A binder at this site has to cover exposed hydrophobic side chains while accommodating the acidic and basic groups that lie among them. Covering a leucine or phenylalanine is usually favorable, but taking water away from a charge is costly unless a polar partner replaces it. The target is a sporulation protein of the YlmC/YmxH family from Terribacillus, possibly a single domain of it, and the binder is a nanobody.

Target sequence: MTLTELQMKDIILMENGKKVGNVSDLEINEQNGHIAAIVVTLRGKTMGLFGKEEELVVPWHQIITIGTDVILIKSPEAVPAAEEEGK

Starting nanobody: QVQLVETGGGLVQAGGSLRLSCAASGSTSGILSMGWFRQAPGKEREFVATIKWVGGRTYYADSVKGRFTISRDNGKNMVYLQMHSLKPEDTAIYYCAATKFDPYSDDNMTVYWGQGTQVTVSS

Backbone model:
């Protein structure tokens, strides 16, 4: 798979089924050459505050599936399970 | 829920320098960026500077480029605004802001604001 093919895929958030954006960059582990994370440009601008797109860094282990047309990811915010319990 | 606390504001002469600090606490995982906005009396809140949490890229309003530097403390949820060559028109309340990933919002993000710190530049 080429980088261009990866960037063409829709990134879908598992928690709500929404497209969150496209791959804009990669984080590479320079010691072994593996992809450590994908960088996703988010769609939308909350109240237009910054007028700029925000980026989400998704560690490789939060990628559920890389399909033909879709990359399915988990939210990075789910990591602190104990704090989520306090809801 | 993210709490932001600004410090470092005050009175300074034109041409002077100040350093603002912002501490983030609470549920800080998922912060995408932090930055500074300011609001002068009778004006709308305006963008000053932002720093991306991953990669550390910085962005500035044209009015402050070359005079202000935003930075973050490595390993802490601290952001700084170093201000040099201050002008009377920089007088404002300076607000820290943080953007956090929020899968339950329509835009997949939520913005948190601090209470603000006054910066006054006298001529």
């Amino acid at each position: 798979m080429t980088l261009t093919e990866l960037q063409m895929k829709d990134i879908i958030l598992m928690e709500n089924g929404k497209k969150v954006g496209n791959v804009s960059d990669l984080e590479i582990n320079e010691q072994n050459g593996h992809i450590a994370a994908i960088v996703v440009t988010l769609r939308g601008k909350t109240m237009g505050l910054f007028g700029k797109e925000e980026e989400l860094v998704v560690p490789w282990h939060q990628i559920i599936t890389i399909g033909t047309d879709v990359i399915l990811i988990k939210s990075p915010e789910a990591v602190p399970a104990a704090e989520e319990e306090g809801k | 829920q993210v709490q932001l606390v600004e410090t470092g504001g005050g009175l300074v002469q034109a041409g002077g320098s100040l350093r603002l600090s912002c501490a983030a606490s609470g549920s800080t995982s998922g912060i995408l960026s932090m930055g500074w906005f300011r609001q002068a009396p009778g004006k709308e809140r305006e963008f000053v500077a932002t720093i991306k949490w991953v990669g550390g890229r910085t962005y500035y309003a044209d009015s402050v480029k070359g005079r202000f530097t935003i930075s973050r403390d490595n390993g802490k949820n601290m952001v700084y605004l170093q201000m040099h060559s201050l002008k009377p028109e920089d007088t404002a309340i300076y607000y820290c802001a943080a953007t956090k990933f929020d899968p339950y919002s329509d835009d997949n993000m939520t913005v948190y604001w601090g209470q603000g710190t006054q910066v006054t530049v006298s001529s």

All structures and outcomes here come from computation, not from measurements of binding. Residues are numbered sequentially along each chain rather than by an antibody scheme. Each variant is made from, and compared with, the working design, meaning the best one so far.

## Variant 1: K52L

K52L, in CDR2, gives a poorer predicted binder and is dropped. The binder's Lys52 forms a salt bridge with target Glu54, whereas the leucine variant cannot be placed reliably on the target. A likely reason is that leucine leaves the carboxylate without its positive partner.

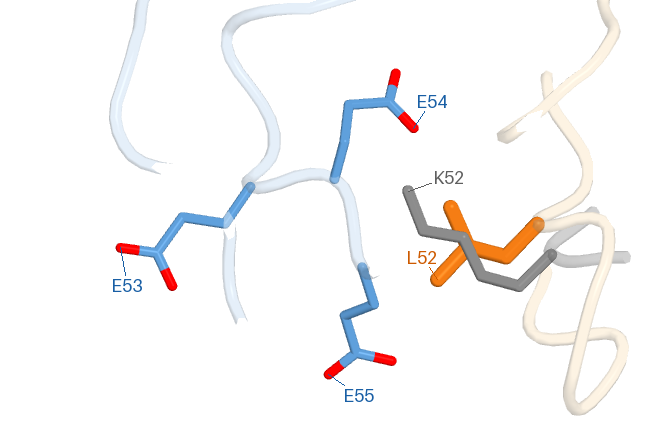
K52L near target Glu53, Glu54 and Glu55, with the old side chain gray, the new one orange and target residues blue. Here and below, any dashes link polar atoms that lie close in one sampled model; only those that persist from model to model count as bonds in the text.

## Variant 2: Y59D

With Y59D in CDR2, predicted binding is about the same, so tyrosine stays. Tyr59 rests against the target's Lys52, while aspartate finds no lasting contact. An opposite charge nearby does not guarantee a salt bridge.

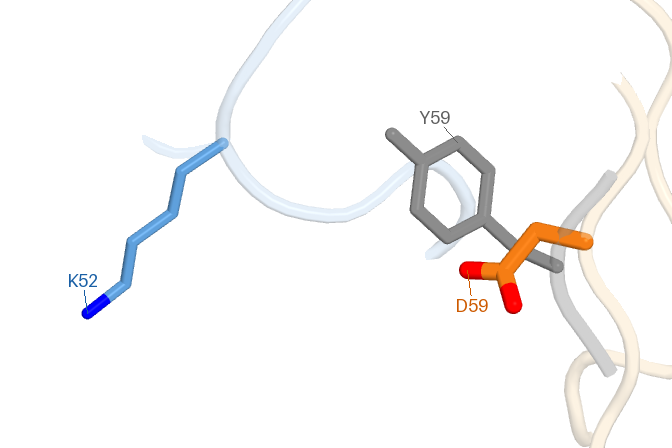
Y59D beside target Lys52.

## Variant 3: S33F

The CDR1 change S33F makes a far poorer predicted binder and is discarded. Ser33 hydrogen-bonds to target Glu54; with phenylalanine, the modelled arrangement becomes uncertain. The ring cannot supply that bond and is probably too large for the space.

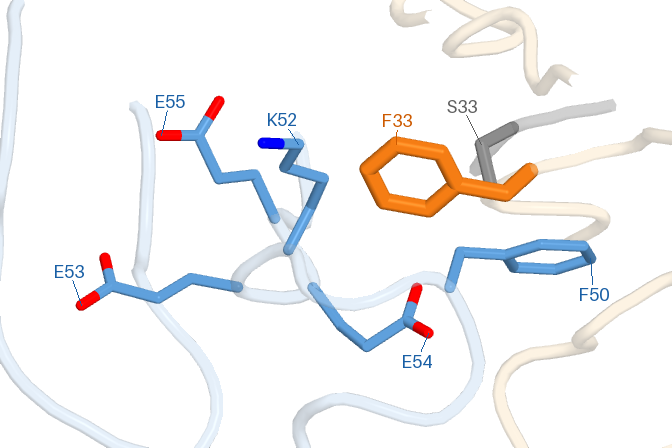
S33F with target Phe50 and Lys52 through Glu55.

## Variant 4: T99V

T99V, in CDR3, yields a comparable predicted binder and is not kept. Thr99 touches target Glu54 and hydrogen-bonds to it. Valine, similar in shape but lacking the hydroxyl, lies against target Glu54 and Phe50. The binder's Ser33 also gains contact with Phe50, while its Met109 and Val111 lose target Thr46. These gains and losses may cancel.

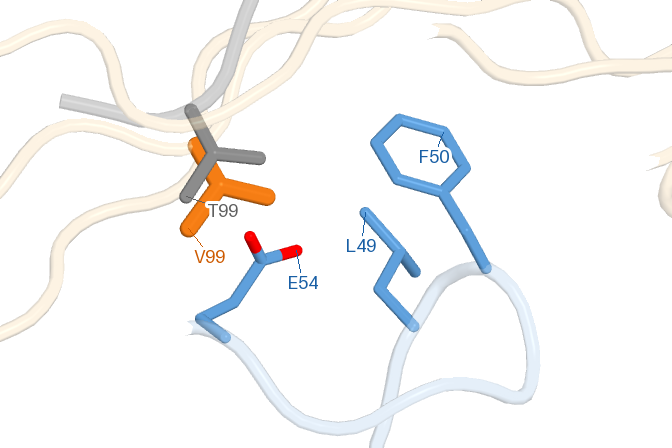
T99V among target Leu49, Phe50 and Glu54.

## Variant 5: S27E

S27E, in CDR1, leaves predicted binding essentially unchanged, and serine remains. Neither side chain engages the target steadily. Elsewhere, binder Pro103 gains a backbone hydrogen bond to target Lys18 and binder Val111 loses touch with target Thr46, to no evident net effect.

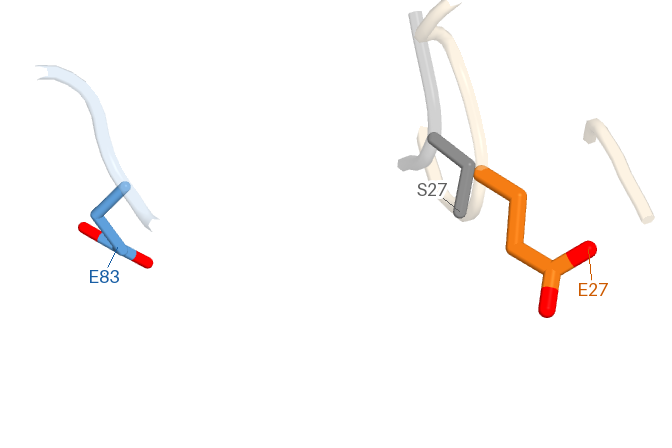
S27E shown with target Glu83.

## Variant 6: G55R

The CDR2 variant G55R is a better predicted binder and becomes the working design. Gly55 has no persistent target contact. Arginine forms salt bridges with target Asp25 and Glu55 and lies against target Val39 and Val57. It seems to suit this mixed patch because its long aliphatic stem can cover valines while its charged tip meets the acids.

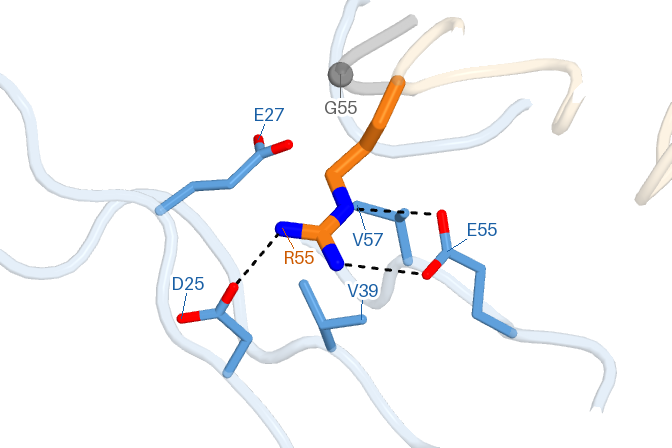
G55R with target Asp25, Glu27, Val39, Glu55 and Val57.

## Variant 7: V54Y

V54Y, next door in CDR2, is neither a better nor a poorer predicted binder, so valine stays. Val54 touches target Val57. Tyrosine keeps that contact, reaches target Val39 and Glu55, and hydrogen-bonds to Asp25. However, binder Arg55 loses its Val39 contact and its Glu55 salt bridge, suggesting that the neighbors compete for one patch.

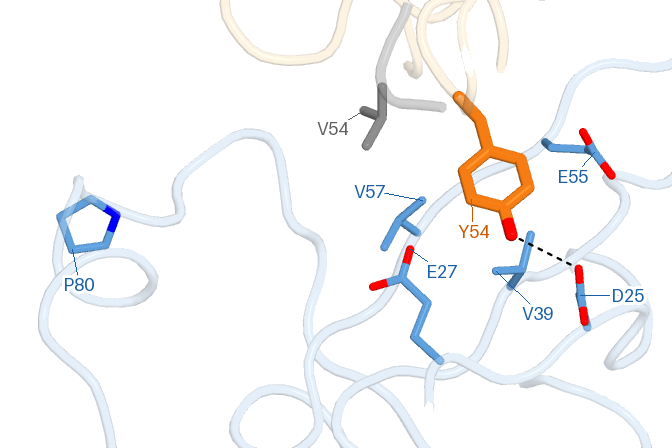
V54Y with target Asp25, Val39, Glu55, Val57 and nearby residues.

## Variant 8: T99V

T99V, now made alongside Arg55, again gives a similar predicted binder and is set aside. Both threonine and valine contact target Phe50 and Glu54, and only the hydrogen bond to Glu54 disappears. That bond appears to contribute little.

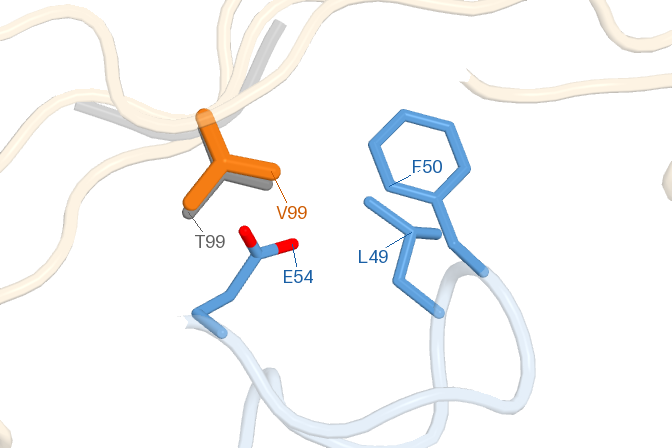
T99V beside target Leu49, Phe50 and Glu54.

## Variant 9: S33D

S33D, in CDR1, produces a poorer predicted binder, and serine is retained. Aspartate touches target Phe50, but it replaces the hydrogen bond to target Glu54 with a nearby negative charge, which probably repels it. Together with S33F, this suggests that the position needs a small hydrogen-bond donor.

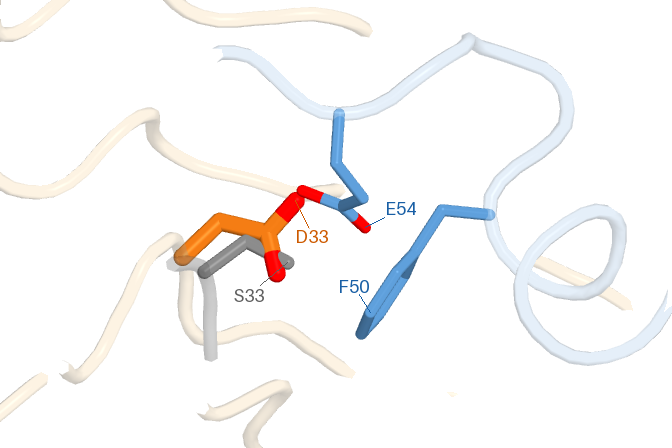
S33D next to target Phe50 and Glu54.

## Variant 10: T50W

The CDR2 change T50W makes little difference to predicted binding and is not adopted. Tryptophan meets target Phe50, as threonine does, but the binder's Phe37 and Ala97 lose their contacts with that ring. The larger side chain seems to replace existing packing rather than add to it.

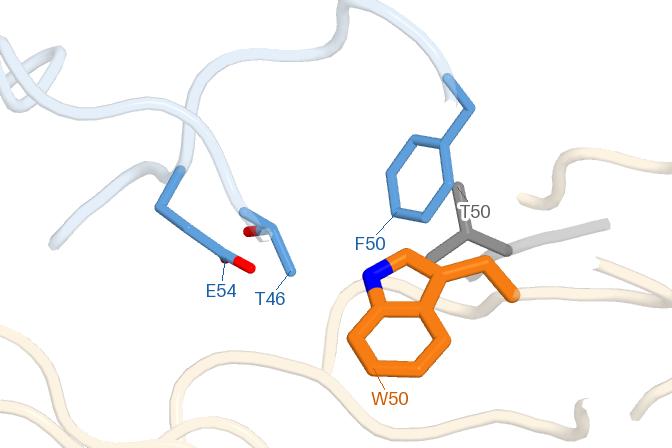
T50W with target Thr46, Phe50 and Glu54.

## Variant 11: V111Y

V111Y, in CDR3, gives a better predicted binder and is carried forward with Arg55. Valine and tyrosine both rest on target Leu49, and binder Thr99 loses its hydrogen bond to target Glu54. The broad ring may cover the leucine more fully, although the contacts alone do not explain the gain.

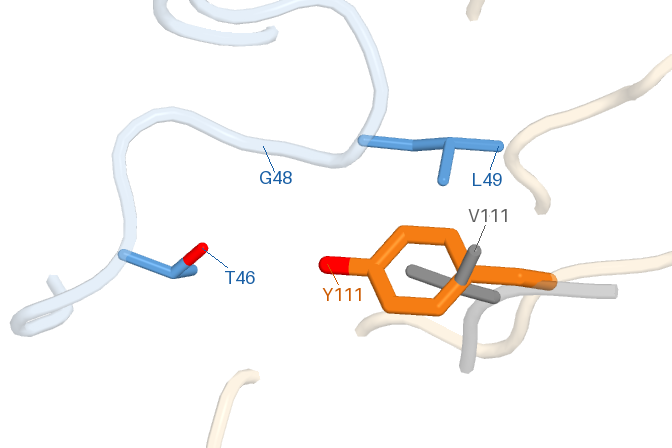
V111Y near target Thr46, Gly48 and Leu49.

## Variant 12: M109Q

With M109Q in CDR3, the nanobody is a better predicted binder, so Gln109 joins the working design. Glutamine lies against target Glu54 just as methionine does, and binder Asp107 gains contact with target Gly44. A polar amide may be a more suitable neighbor for the carboxylate, but no new hydrogen bond appears, so the cause is uncertain.

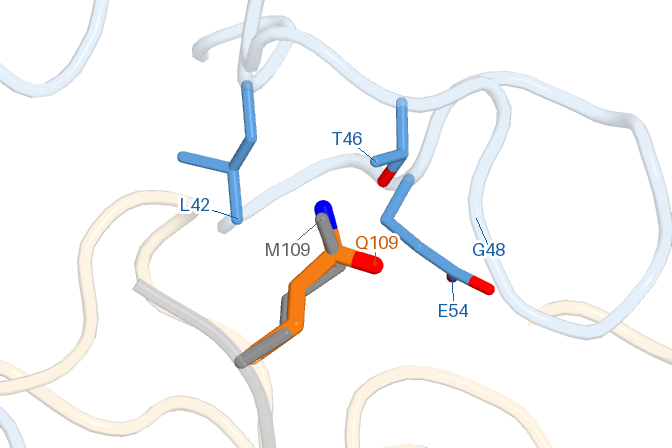
M109Q among target Leu42, Thr46, Gly48 and Glu54.

## Variant 13: F101L

The CDR3 variant F101L is a roughly equivalent predicted binder, and phenylalanine stays. Phe101 spans target Leu13, Val20, Leu42, Leu56, Ser75 and Pro76; leucine retains Leu13, Leu56 and Pro76. Meanwhile, binder Pro103 reaches target Leu13 and Glu15, binder Thr99 regains its bond to target Glu54, and binder Arg55 loses packing against target Asp25. A smaller hydrophobic residue seems adequate, perhaps because the loop adjusts.

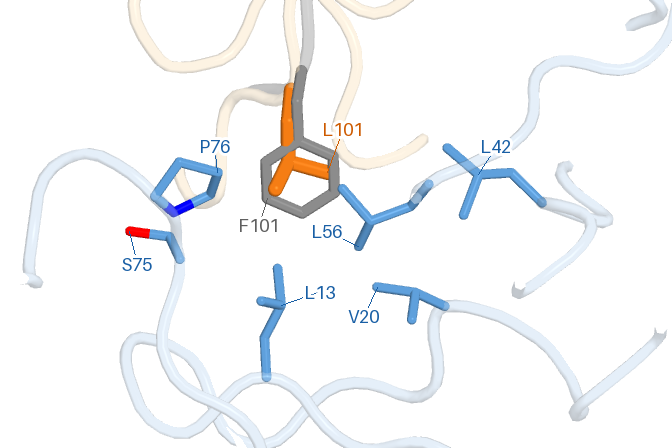
F101L with target Leu13, Val20, Leu42, Leu56, Ser75 and Pro76.

## Variant 14: L32F

L32F, in CDR1, results in a far poorer predicted binder and is rejected. Leu32 sits against target Glu54 and Leu56, and phenylalanine additionally touches Leu42 and Glu55. Yet binder Arg55 loses packing against target Asp25 and Val39, and binder Asp107 loses target Gly44. The ring may wedge the surfaces apart, disturbing the other loops even as its own contacts grow.

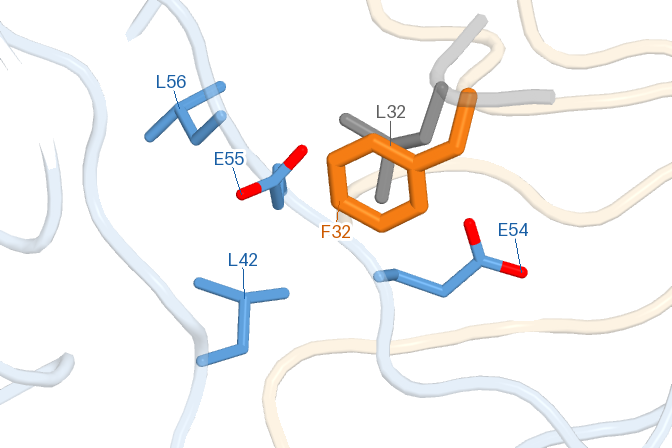
L32F beside target Leu42, Glu54, Glu55 and Leu56.

## Variant 15: Y104I

After Y104I in CDR3, predicted binding is much the same, and the change is left out. Tyr104 has no stable target contact, while Ile104 makes a backbone hydrogen bond to target Lys18. Lost packing of binder Arg55 against target Asp25, and of binder Asp107 against target Gly44, may offset it.

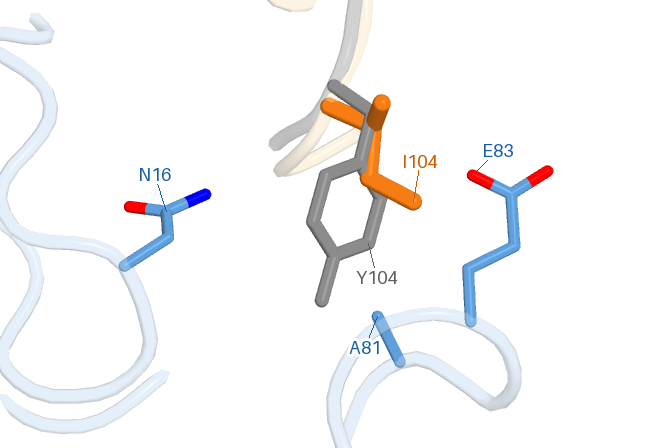
Y104I shown with target Asn16, Ala81 and Glu83.

## Variant 16: M34V

M34V, in CDR1, gives a comparable predicted binder, so methionine remains. Either residue only grazes target Phe50, which may explain the indifference. Binder Arg55 gains a salt bridge to target Glu27 without apparent benefit.

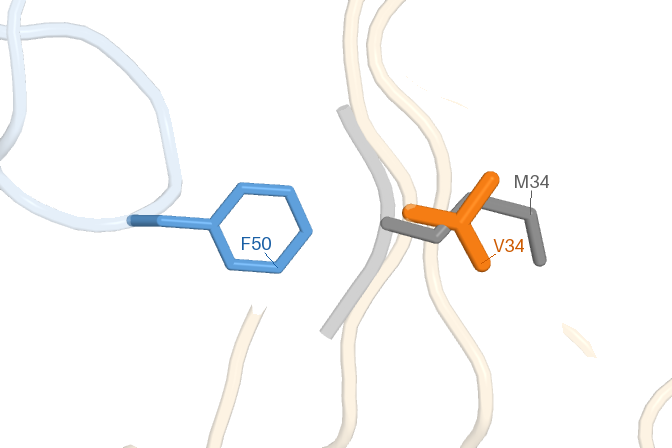
M34V near target Phe50.

## Variant 17: Y59E

The CDR2 change Y59E leaves predicted binding about level and is not retained. Glutamate, like tyrosine, leans on the target's Lys52 without forming a salt bridge. The binder's own Lys52 gains contact with target Glu55, and its Thr99 recovers the bond to target Glu54. As with Y59D, a negative charge here brings no clear advantage.

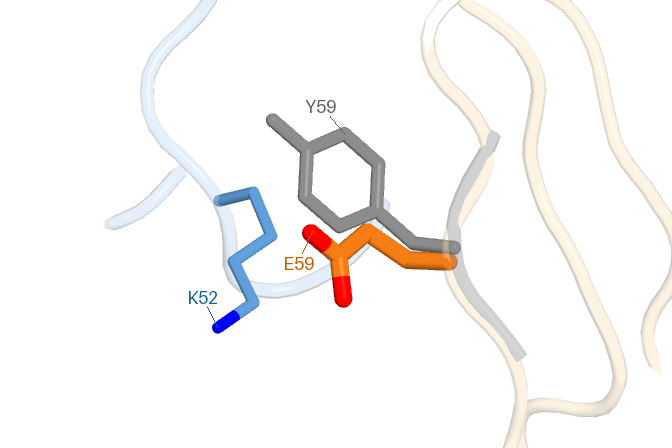
Y59E beside target Lys52.

## Variant 18: Y111V

Y111V, which restores the starting CDR3 residue, makes a poorer predicted binder, so tyrosine stays. Tyr111 covers target Gly48 and Leu49, while valine reaches only Leu49, and binder Asp107 loses its hydrogen bond to target Thr46. New links from binder Arg55 to target Glu27 and from binder Thr99 to target Glu54 evidently do not compensate. The reversal supports the idea that the ring's wider coverage matters.

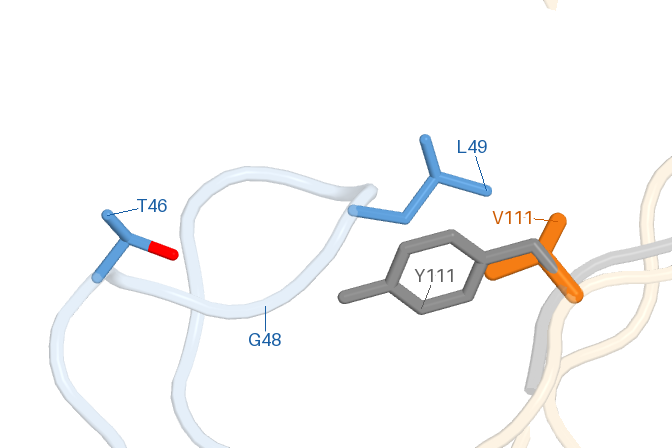
Y111V with target Thr46, Gly48 and Leu49.

## The resulting design

The best design overall carries G55R, M109Q and V111Y. It is a far better predicted binder than the start, and its modelled interface is moderately confident.

Final nanobody: QVQLVETGGGLVQAGGSLRLSCAASGSTSGILSMGWFRQAPGKEREFVATIKWVRGRTYYADSVKGRFTISRDNGKNMVYLQMHSLKPEDTAIYYCAATKFDPYSDDNQTYYWGQGTQVTVSS

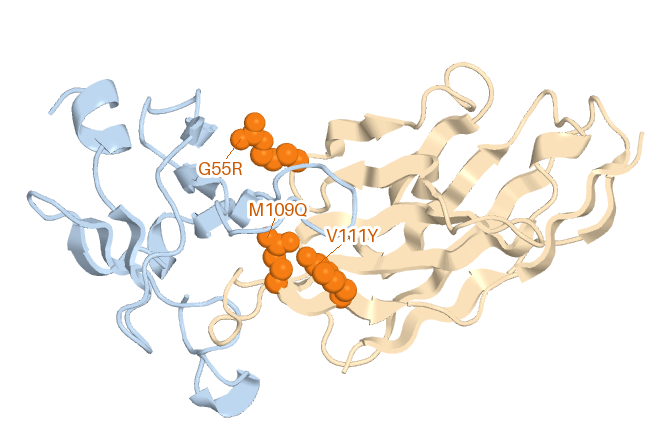
The final complex, with the target pale blue, the binder pale orange and the side chains that differ from the start as orange spheres.

## What this target wants

The predictions favor a close-fitting, largely polar setting for target Glu54: a positive charge at binder position 52, a small hydrogen-bond donor at 33, glutamine over methionine at 109, and leucine over phenylalanine at 32. The hydroxyl at binder position 99 appears dispensable. On the target's neighboring patch of acids and valines, they favor a long, positive side chain, supplied by binder Arg55.

The target's hydrophobic surfaces are met mainly by rings. The binder's Phe37, Phe47, Tyr111 and Trp113 gather around target Leu49 and Phe50; of these, only position 111 is varied, and tyrosine is preferred to valine. Binder position 101 covers the patch around target Leu13 and Leu56 with either phenylalanine or leucine. CDR3 also makes backbone hydrogen bonds to target Asn16 and Lys18, though their importance is untested.

In the binder, the predictions argue against aromatic bulk at 32 or 33, a negative charge at 33, and replacing Lys52 with a hydrophobic residue. They show little benefit from acids at 27 or 59, or from larger rings at 50 or 54, which seem merely to displace their neighbors' contacts.